Client: An arginine stands out at this site, a charge on a helix beside a largely hydrophobic strand. The target is bacterial 3-deoxy-manno-octulosonate cytidylyltransferase: MTSSSHERASDRVAEAMIIIEEKTGVKIEIVVLIQGDEPMVTPEMIKAAIQPLLEEKDVTVSNLMADIGSDEEFEDPNEIKVIVNNHNSAMYFSREPIPSRKKYNGTAFPMKKQVCIIPFTRQCLLDYTALEPTPLEVIESIDMLRFLEHGKQVKMVHTDHQTVAVDTKADLRQVEALIKDDPLLRKYQDD

The starting design is a 64-residue minibinder: MVIRIVIEASDEETDEEAIEEWAEILREVARELKREAEEGGLDVDLVIEMEGNRLTADLVIEKR

A model of the two together, with the target as the first chain:
């Protein structure tokens, strides 16, 4: 089986969640998976991704999406394009440029991509890892297709994630012990 | 309520500067959630741990 880093992360994260709960007695209710190489992730993006799980009882998994700013990006198979319905539930994900423009002459054309910030409820994550990879998931190499192939809603959350972050590399911020000066941020786990 | 955020680096070596950048992002998430939760009677604490190529953060949200 060819695994993606995301697929391995979900299995490992689900196992770690159970271990931590057994060790501490604390129940983890939401797990957010983020690929560390996502460019220019902001606190607002993470909060926006989590919000539907907090506010909408029927949403158990959400995923950020952003506008694509160029035809080059739209056609890039390393960018995962997403189509949503009128409620921002994902209809399909593909590495192909979707929707098709071959018959379209208008100017309002949705070009949207997945941003790999994906909150799950606890049970949704466990259910996901209990399922085998599905045919379209394997063909496209897109882990979210496992949900869609089982008829599960994936709520997409639009963000104003701009590709400017990709073009403007943020210098590594020199990070000192900033946490010690902020009471909220002083918390530090030490085993 | 505990929200666990897991950031997994690629197979490359973990960059200390990238880890600190992610930690600052997570601190700001906690700070913003605390501001929003004040009217709801919620507290938010942040616990950050590094294990191998994975940064994990628990946002511990206590209900009243």
């Amino acid at each position: 089986m060819t695994s993606s880093s995301h697929e391995r992360a979900s299995d490992r994260v689900a196992e770690a969640m159970i271990i931590i709960e057994e060790k501490t007695g604390v129940k983890i209710e939401i797990v957010v998976l983020i690929q560390g190489d996502e460019p220019m992730v902001t606190p607002e993006m993470i909060k926006a991704a989590i919000q539907p799980l907090l506010e909408e009882k029927d949403v158990t998994v959400s995923n950020l999406m952003a506008d694509i700013g160029s035809d080059e990006e739209f056609e890039d198979p390393n960018e995962i394009k997403v189509i949503v319905n009128n409620h921002n539930s994902a209809m399909y994900f593909s590495r192909e440029p979707i929707p098709s423009r071959k018959k379209y002459n208008g100017t309002a054309f949705p070009m949207k991509k997945q941003v790999c910030i994906i909150p799950f409820t606890r049970q949704c994550l466990l259910d996901y890892t209990a399922l085998e990879p599905t045919p379209l998931e394997v063909i496209e190499s897109i882990d979210m297709l496992r949900f869609l192939e089982h008829g599960k809603q994936v709520k997409m959350v639009h963000t104003d994630h701009q590709t400017v972050a990709v073009d403007t590399k943020a210098d590594l911020r020199q990070v000192e012990a900033l946490i010690k000066d902020d009471p909220l941020l002083r918390k530090y786990q030490d085993d | 309520m505990v929200i666990r955020i897991v950031i997994e680096a690629s197979d490359e070596e973990t960059d200390e500067e990238a880890i600190e950048e992610w930690a600052e992002i997570l601190r700001e998430v906690a700070r913003e959630l605390k501001r929003e939760a004040e009217e709801g009677g919620l507290d938010v604490d942040l616990v950050i741990e590094m294990e191998g190529n994975r940064l994990t953060a628990d946002l511990v949200i206590e209900k009243r």

How do they fit together?

Consultant: All structures and outcomes here are computed, by comparing predicted interfaces, and none is measured. The binder's first strand pairs with the target's strand from Ile30 to Ile34, near that arginine, Arg12. The binder's helix lies against the target's Pro43, Ile46 and Lys47. Each step makes replacements in the working design, the best binder so far.

Client: The binder's Glu8 makes backbone hydrogen bonds with the target's Ile34 and Gly36, and its Glu28 rests on Pro43. Would Glu8Leu/Glu28Ile change binding?

Consultant: Yes, it is predicted to be much weaker. No reliable pose emerges, so there are no new contacts to inspect, and neither replacement can be singled out.

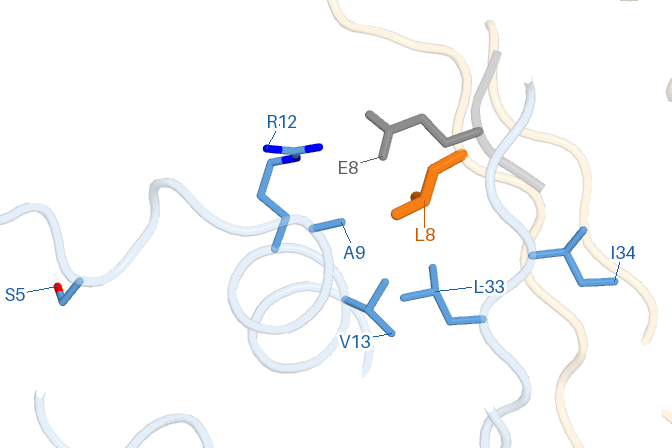
Glu8Leu near the target's Ala9, Arg12, Val13 and Leu33, with the old side chain gray, the new one orange and target residues blue. These views use one predicted model apiece and draw its polar contacts as dashes; the text follows the consensus of the predictions, so the two can differ.

Client: Glu8Ile/Val29Asn alters that same strand position and a valine touching the target's Pro43 and Ile46. Briefly, its effect on binding?

Consultant: A severe predicted loss, again without a trustworthy pose. Isoleucine might fit poorly at the strand's end, or asparagine might suit its nonpolar neighbours less well; this pair cannot tell us.

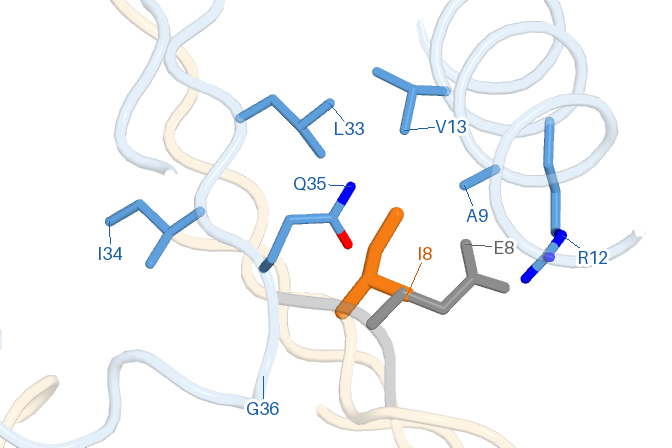
Glu8Ile near the target's Arg12, Leu33, Ile34 and Gly36.

Client: The binder's Glu20 touches the target's Val175, while its Lys34 has no steady partner. Is Glu20Met/Lys34Leu going to bind worse?

Consultant: Yes, far worse in the prediction. The binder shifts: Met20 reaches the target's Leu172 as well as Val175, Leu34 grazes Leu184, and the binder's Ile25 meets Val41. These added hydrophobic contacts do not explain the drop.

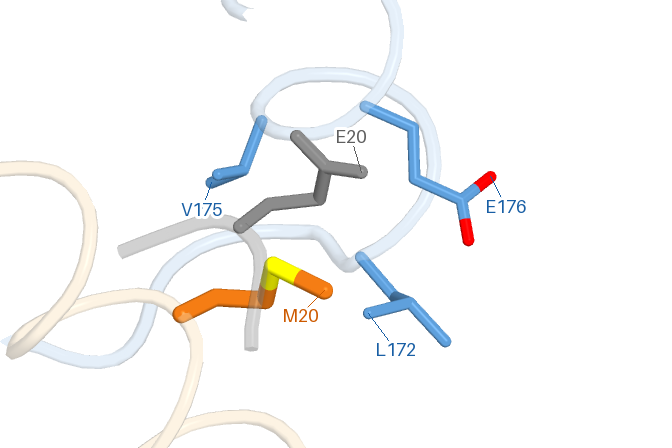
Glu20Met beside the target's Leu172, Val175 and Glu176.

Client: The binder's Ile3 sits against the target's Ile30 and Ile50, and its Glu36 forms a salt bridge with Lys47. What is your verdict on Ile3Val/Glu36Asn?

Consultant: Very unfavourable; predicted binding falls, and the binder cannot be placed with confidence. Valine is a carbon shorter and asparagine is uncharged, so looser packing, a lost charge pair or both could be responsible.

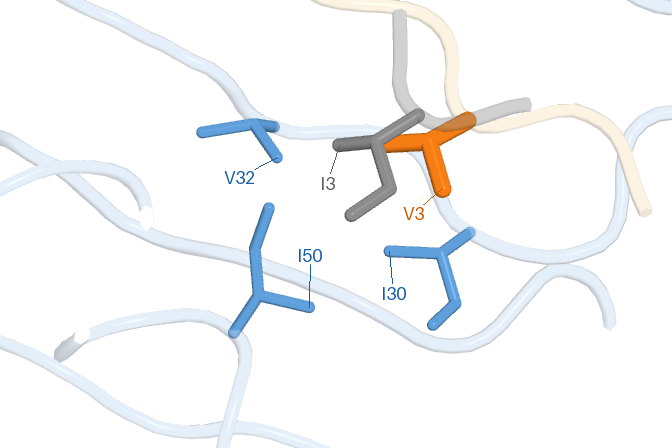
Ile3Val with the target's Ile30, Val32 and Ile50.

Client: The binder's Ile5 contacts the target's Val32 and Ile34, and its Ile25 contacts Pro43. Would Ile5Tyr/Ile25Met bind any differently?

Consultant: Yes, much more weakly, the prediction says, with no dependable pose. Tyrosine may be too bulky and polar for that aliphatic patch, though the methionine could contribute.

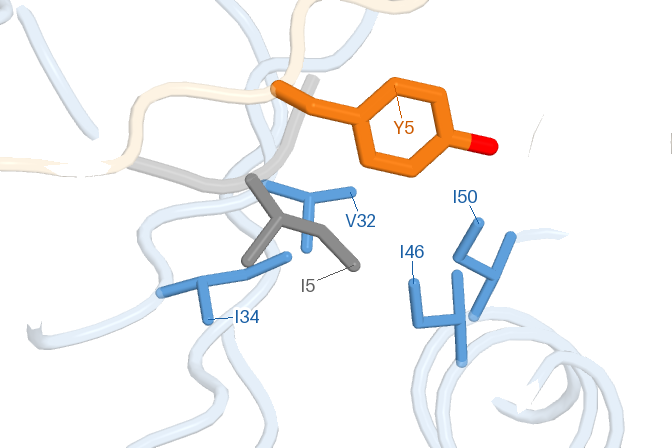
Ile5Tyr among the target's Val32, Ile34, Ile46 and Ile50.

Client: The binder's Val29 lies on the target's Pro43 and Ile46, and its Arg54 is close to the like charge of Arg12. What does Val29Asn/Arg54Met do to binding?

Consultant: It improves predicted binding and becomes the working design. In a shifted pose, Asn29 hydrogen-bonds to the target's Val41 backbone and nestles against Val41, Thr42, Pro43 and Ile46. Met54 lies along the target's Arg12, Val13 and Ala16. The binder's Ile5 gains Ile46 and its Glu8 meets Arg12, while its Ile25 and Glu28 leave Pro43. Relieved repulsion and the new hydrogen bond may both help. Since Asn29 also appeared with Glu8Ile, its effect may depend on its company, or the isoleucine caused that loss.

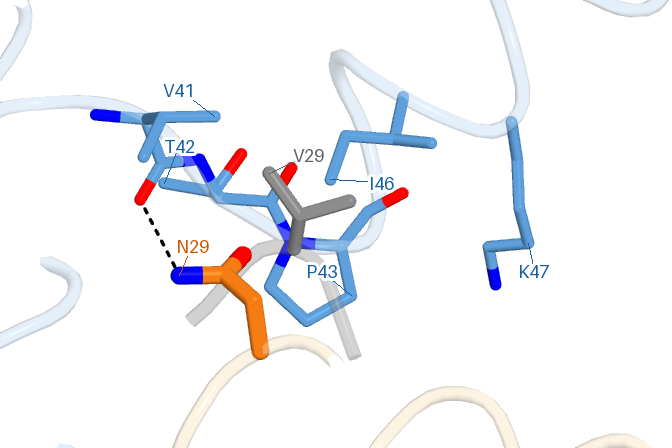
Val29Asn beside the target's Val41, Thr42, Pro43 and Ile46.

Client: The binder's Arg4 touches the target's Ile28 and pairs through its backbone with Ile30 and Val32. Its Glu8 now has a salt bridge to Arg12. Will Arg4Lys/Glu8Trp bind worse?

Consultant: Yes, far worse by prediction, and no credible pose is found. The large indole may crowd the target's helix, but lysine keeping the charge does not prove that replacement harmless.

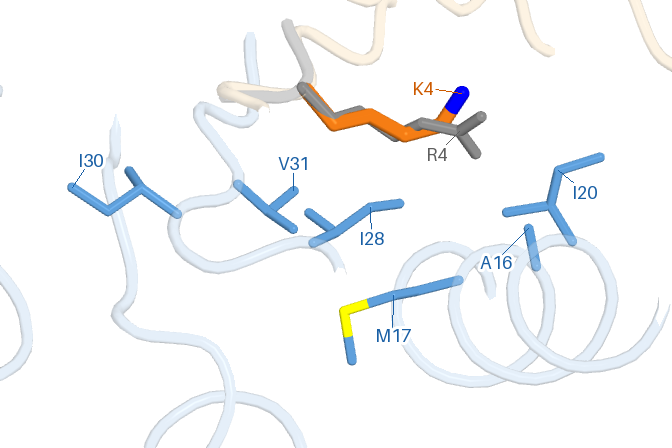
Arg4Lys laid onto the earlier design's pose, near the target's Met17, Ile20, Ile28 and Val31.

Client: And your verdict on Arg4Ser alone, at that position beside the target's Ile28?

Consultant: Unfavourable; predicted binding goes down. Ser4 keeps the backbone pairing and still touches Ile28. The binder's Glu51 gains a salt bridge to the target's Lys23 and its Thr56 meets Ile20, but its Val2 loses a hydrogen bond to Glu29. Serine perhaps covers this surface less well than arginine.

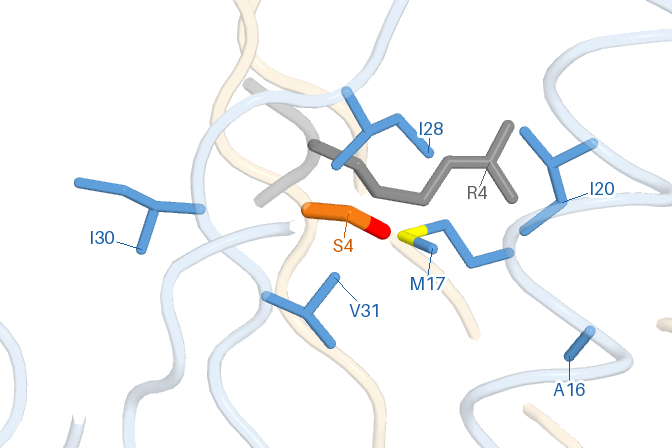
Arg4Ser near the target's Ile20, Ile28, Ile30 and Val31.

Client: Arg4Lys/Met54Trp changes that arginine and the methionine lying on the target's Arg12, Val13 and Ala16. Would binding differ?

Consultant: Yes, it is expected to be much weaker, and the pose is unresolved. Both lysine variants also introduce a tryptophan, so the cause could be lysine, ring bulk or both.

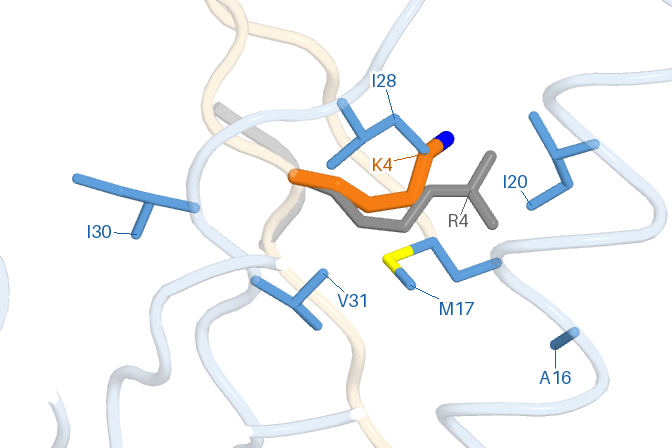
Arg4Lys with the target's Ala16, Met17, Ile20 and Ile28.

Client: Ile3Val/Arg4Ile alters neighbours on the binder's strand, one touching the target's Ile30 and Ile50, the other Ile28. In short, the effect?

Consultant: It badly impairs predicted binding, leaving no convincing pose. Both residues favour strands, so strand propensity alone seems insufficient. Val3 has now featured in two losses, though never by itself.

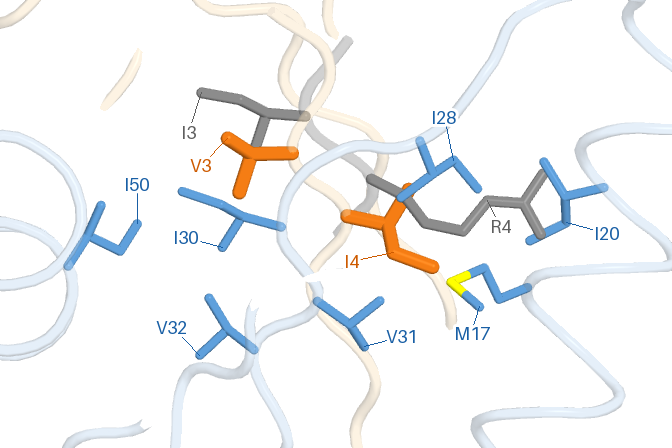
Ile3Val and Arg4Ile with the target's Ile28, Ile30, Val32 and Ile50.

Client: Glu8Met replaces the binder's salt-bridge partner for the target's Arg12. Is it going to bind worse?

Consultant: No, better in the prediction, and it joins the working design. Met8 keeps the backbone bonds to the target's Ile34 and Gly36 and settles among Ala9, Arg12, Val13 and Leu33. The binder's Asn53 now hydrogen-bonds to Arg12. Filling this mostly nonpolar recess appears to be worth more than the salt bridge. Methionine is unbranched and flexible, which may distinguish it from leucine, isoleucine and tryptophan, although each of those came with another replacement.

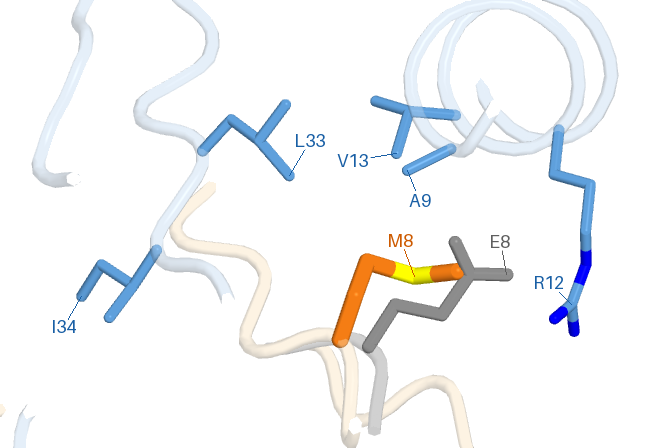
Glu8Met among the target's Ala9, Arg12, Val13 and Leu33.

Client: The binder's Glu51 only brushes the target's Arg12, and its Asp58 has no lasting contact. How would you judge Glu51Asp/Asp58Thr?

Consultant: Strongly unfavourable; computed binding drops. Neither new residue holds onto the target. The binder's Met8 loses the target's Leu33 and its Trp22 loses Glu38, though other contacts form at Pro39 and Val41. This hardly explains so large a fall; an effect on the binder's own sheet is possible.

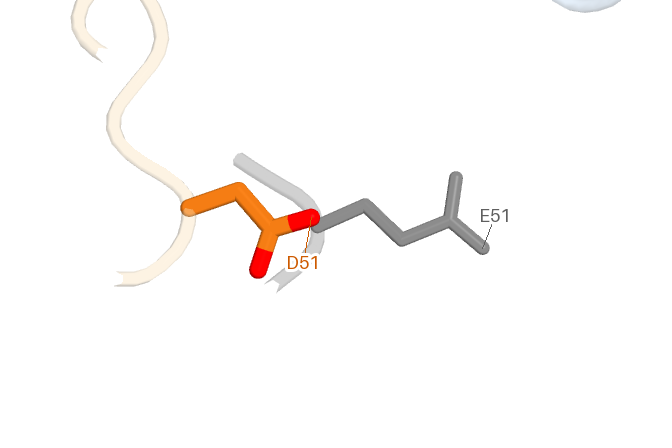
Glu51Asp, with no target residue close enough to be drawn.

Client: Neither Glu13 nor Glu28 of the binder now contacts the target steadily. Would Glu13Arg/Glu28Arg make a difference?

Consultant: No, predicted binding is essentially unchanged, so the working design stays. Arg13 finds no partner, and Arg28 just skims the target's Val41, Val175 and Ile179. These positions may be too peripheral for charge reversal to matter much.

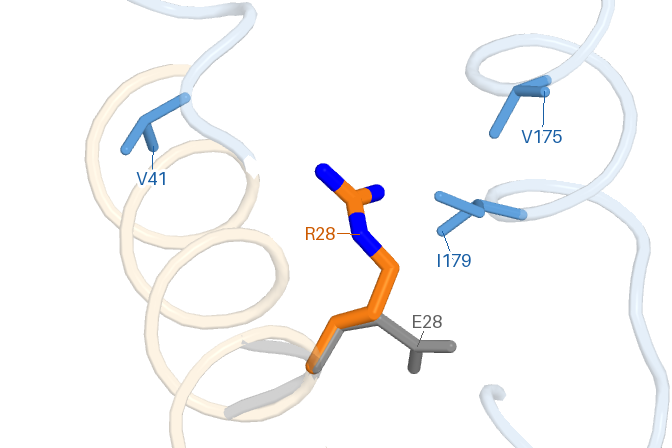
Glu28Arg near the target's Val41, Val175 and Ile179, with the old binder laid onto the new pose.

Client: The binder's Asn29 bonds to the target's Val41 backbone, and its Leu33 touches Pro43, Ile46 and Lys47. Briefly, Asn29Ile/Leu33Phe and binding?

Consultant: The prediction is that it impairs it. Ile29 touches the target's Pro43 and Ile46 but cannot make that hydrogen bond, and Phe33 lies on Lys47 and Ile50. The pose moves: the binder's Trp22 returns to its starting contacts, its Ile5 loses Ile46 and its Met8 loses Val13. The missing bond or the larger ring could account for this.

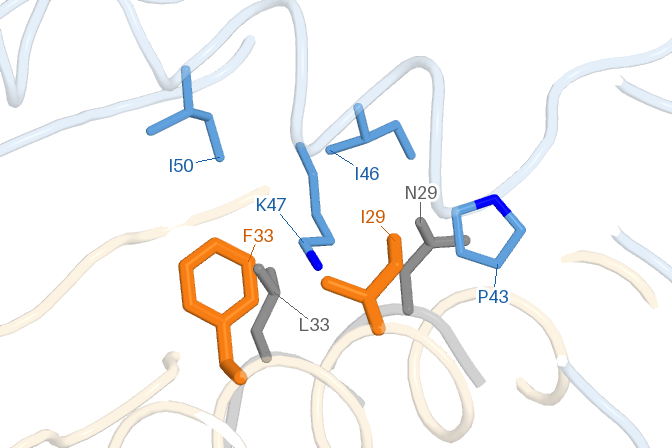
Asn29Ile and Leu33Phe with the target's Pro43, Ile46, Lys47 and Ile50, the old binder laid onto the new pose.

Client: The binder's Ile5 rests on the target's Val32 and Ile46, while its Glu49 grazes Ile20. Will Ile5Arg/Glu49Lys bind worse?

Consultant: Yes, far worse as modelled, with no reliable placement. Burying arginine's charge among hydrophobic residues would be costly, but the lysine may share responsibility.

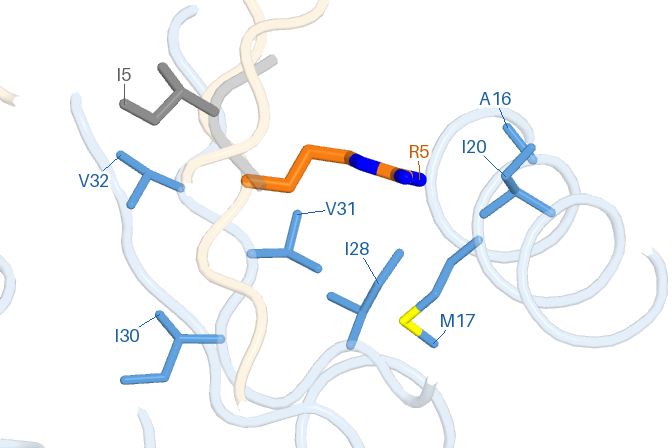
Ile5Arg laid onto the earlier design's pose, with the target's Ile30, Val31 and Val32.

Client: The binder's Arg4 currently touches the target's Ile28 and Val31. What verdict for Arg4Leu?

Consultant: Very unfavourable; predicted binding falls steeply. Leu4 keeps those contacts and the backbone pairing, and adds the target's Met17 and Ile20. Yet the binder shifts, and its Met54 loses Val13. The contacts do not show why arginine does better; perhaps its long, flexible chain suits this pose in a way neither leucine nor serine can.

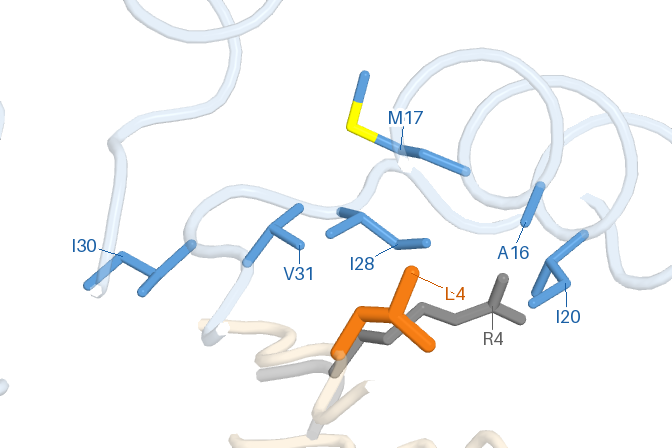
Arg4Leu among the target's Met17, Ile20, Ile28 and Val31.

Client: The binder's Ala9, in a loop, and its Glu28 both lack steady target contacts. Would Ala9Val/Glu28Arg bind any differently?

Consultant: Yes, more strongly by prediction, and both replacements enter the working design. Val9 has no steady contact either, while Arg28 lightly touches the target's Pro39 and Val41. The binder's Ile25 gains Pro39 and its Asn29 packs against Val41. Arg28 gave no gain alongside Arg13, so Val9 may help indirectly, but neither is tested alone and the contacts leave the cause open.

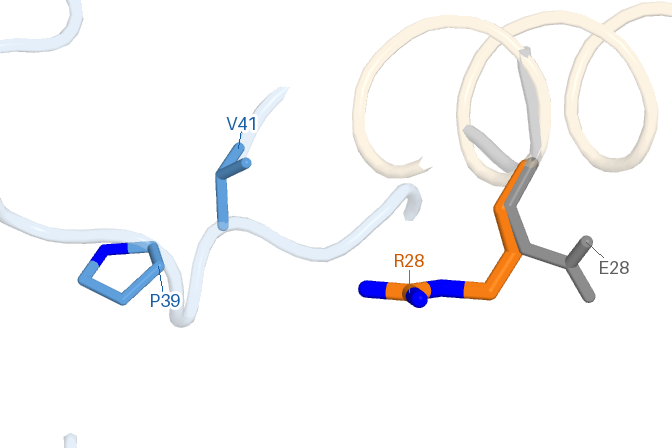
Glu28Arg near the target's Pro39 and Val41, with the old binder laid onto the new pose.

Client: The binder's Met1 leans on the target's Glu29, and its Glu49 brushes Ile20. What does Met1Lys/Glu49Lys do to binding?

Consultant: It sharply impairs predicted binding. Neither lysine engages the target steadily, despite the acidic Glu29. The binder's Val2 loses a hydrogen bond to that residue, and its Met8 loses the target's Leu33. The strand pairing may loosen, though either lysine could be the cause.

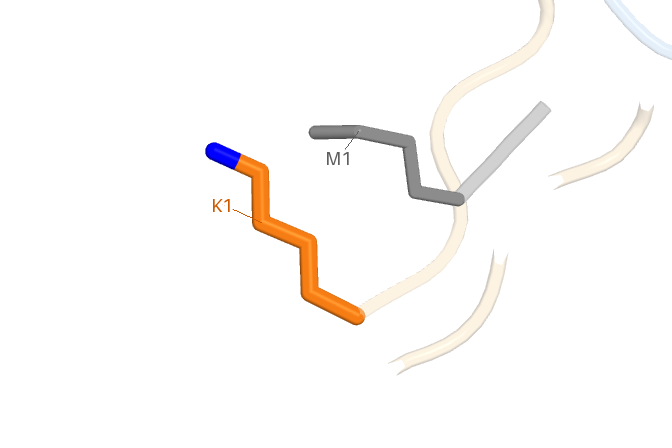
Met1Lys with the old binder laid onto the new pose and no target residue close enough to be drawn.

Client: Which design comes out best?

Consultant: The one carrying Glu8Met/Ala9Val/Glu28Arg/Val29Asn/Arg54Met. It is predicted to bind far better than the start, with a confidently modelled interface. Its sequence is: MVIRIVIMVSDEETDEEAIEEWAEILRRNARELKREAEEGGLDVDLVIEMEGNMLTADLVIEKR

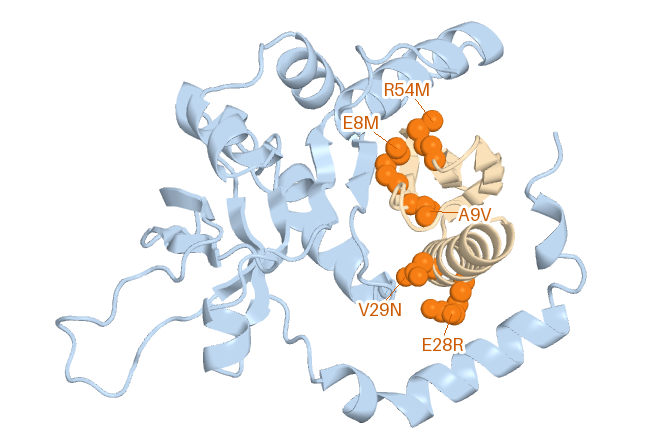
The final complex, target pale blue and binder pale orange, with side chains that differ from the start as orange spheres.

Client: So what does this target want from a binder?

Consultant: The predictions favour a strand that pairs with the target's backbone from Glu29 to Ile34. Along it, they favour keeping isoleucines at binder positions 3, 5 and 7, against the target's Ile30, Ile50, Ile46 and Ile34, and arginine at position 4. Near the target's Arg12 and Val13, they favour flexible nonpolar side chains: Met8, the clearest single gain, and Met54, with the binder's Asn53 supplying a hydrogen bond.

On the binder's helix, the favoured design has Trp22 and Ile25 over the target's Pro39, Asn29 bonding to the Val41 backbone, Leu33 on Pro43 and Ile46, and Glu36 paired with Lys47.

The predictions argue against serine or leucine at binder position 4. More tentatively, since these came in pairs, they discourage a positive charge facing the target's Arg12, aromatic rings at binder positions 5, 8, 33 and 54, valine at 3, arginine at 5 and lysine at 49. Extra hydrophobic contact alone does not assure better predicted binding, especially when it moves the binder.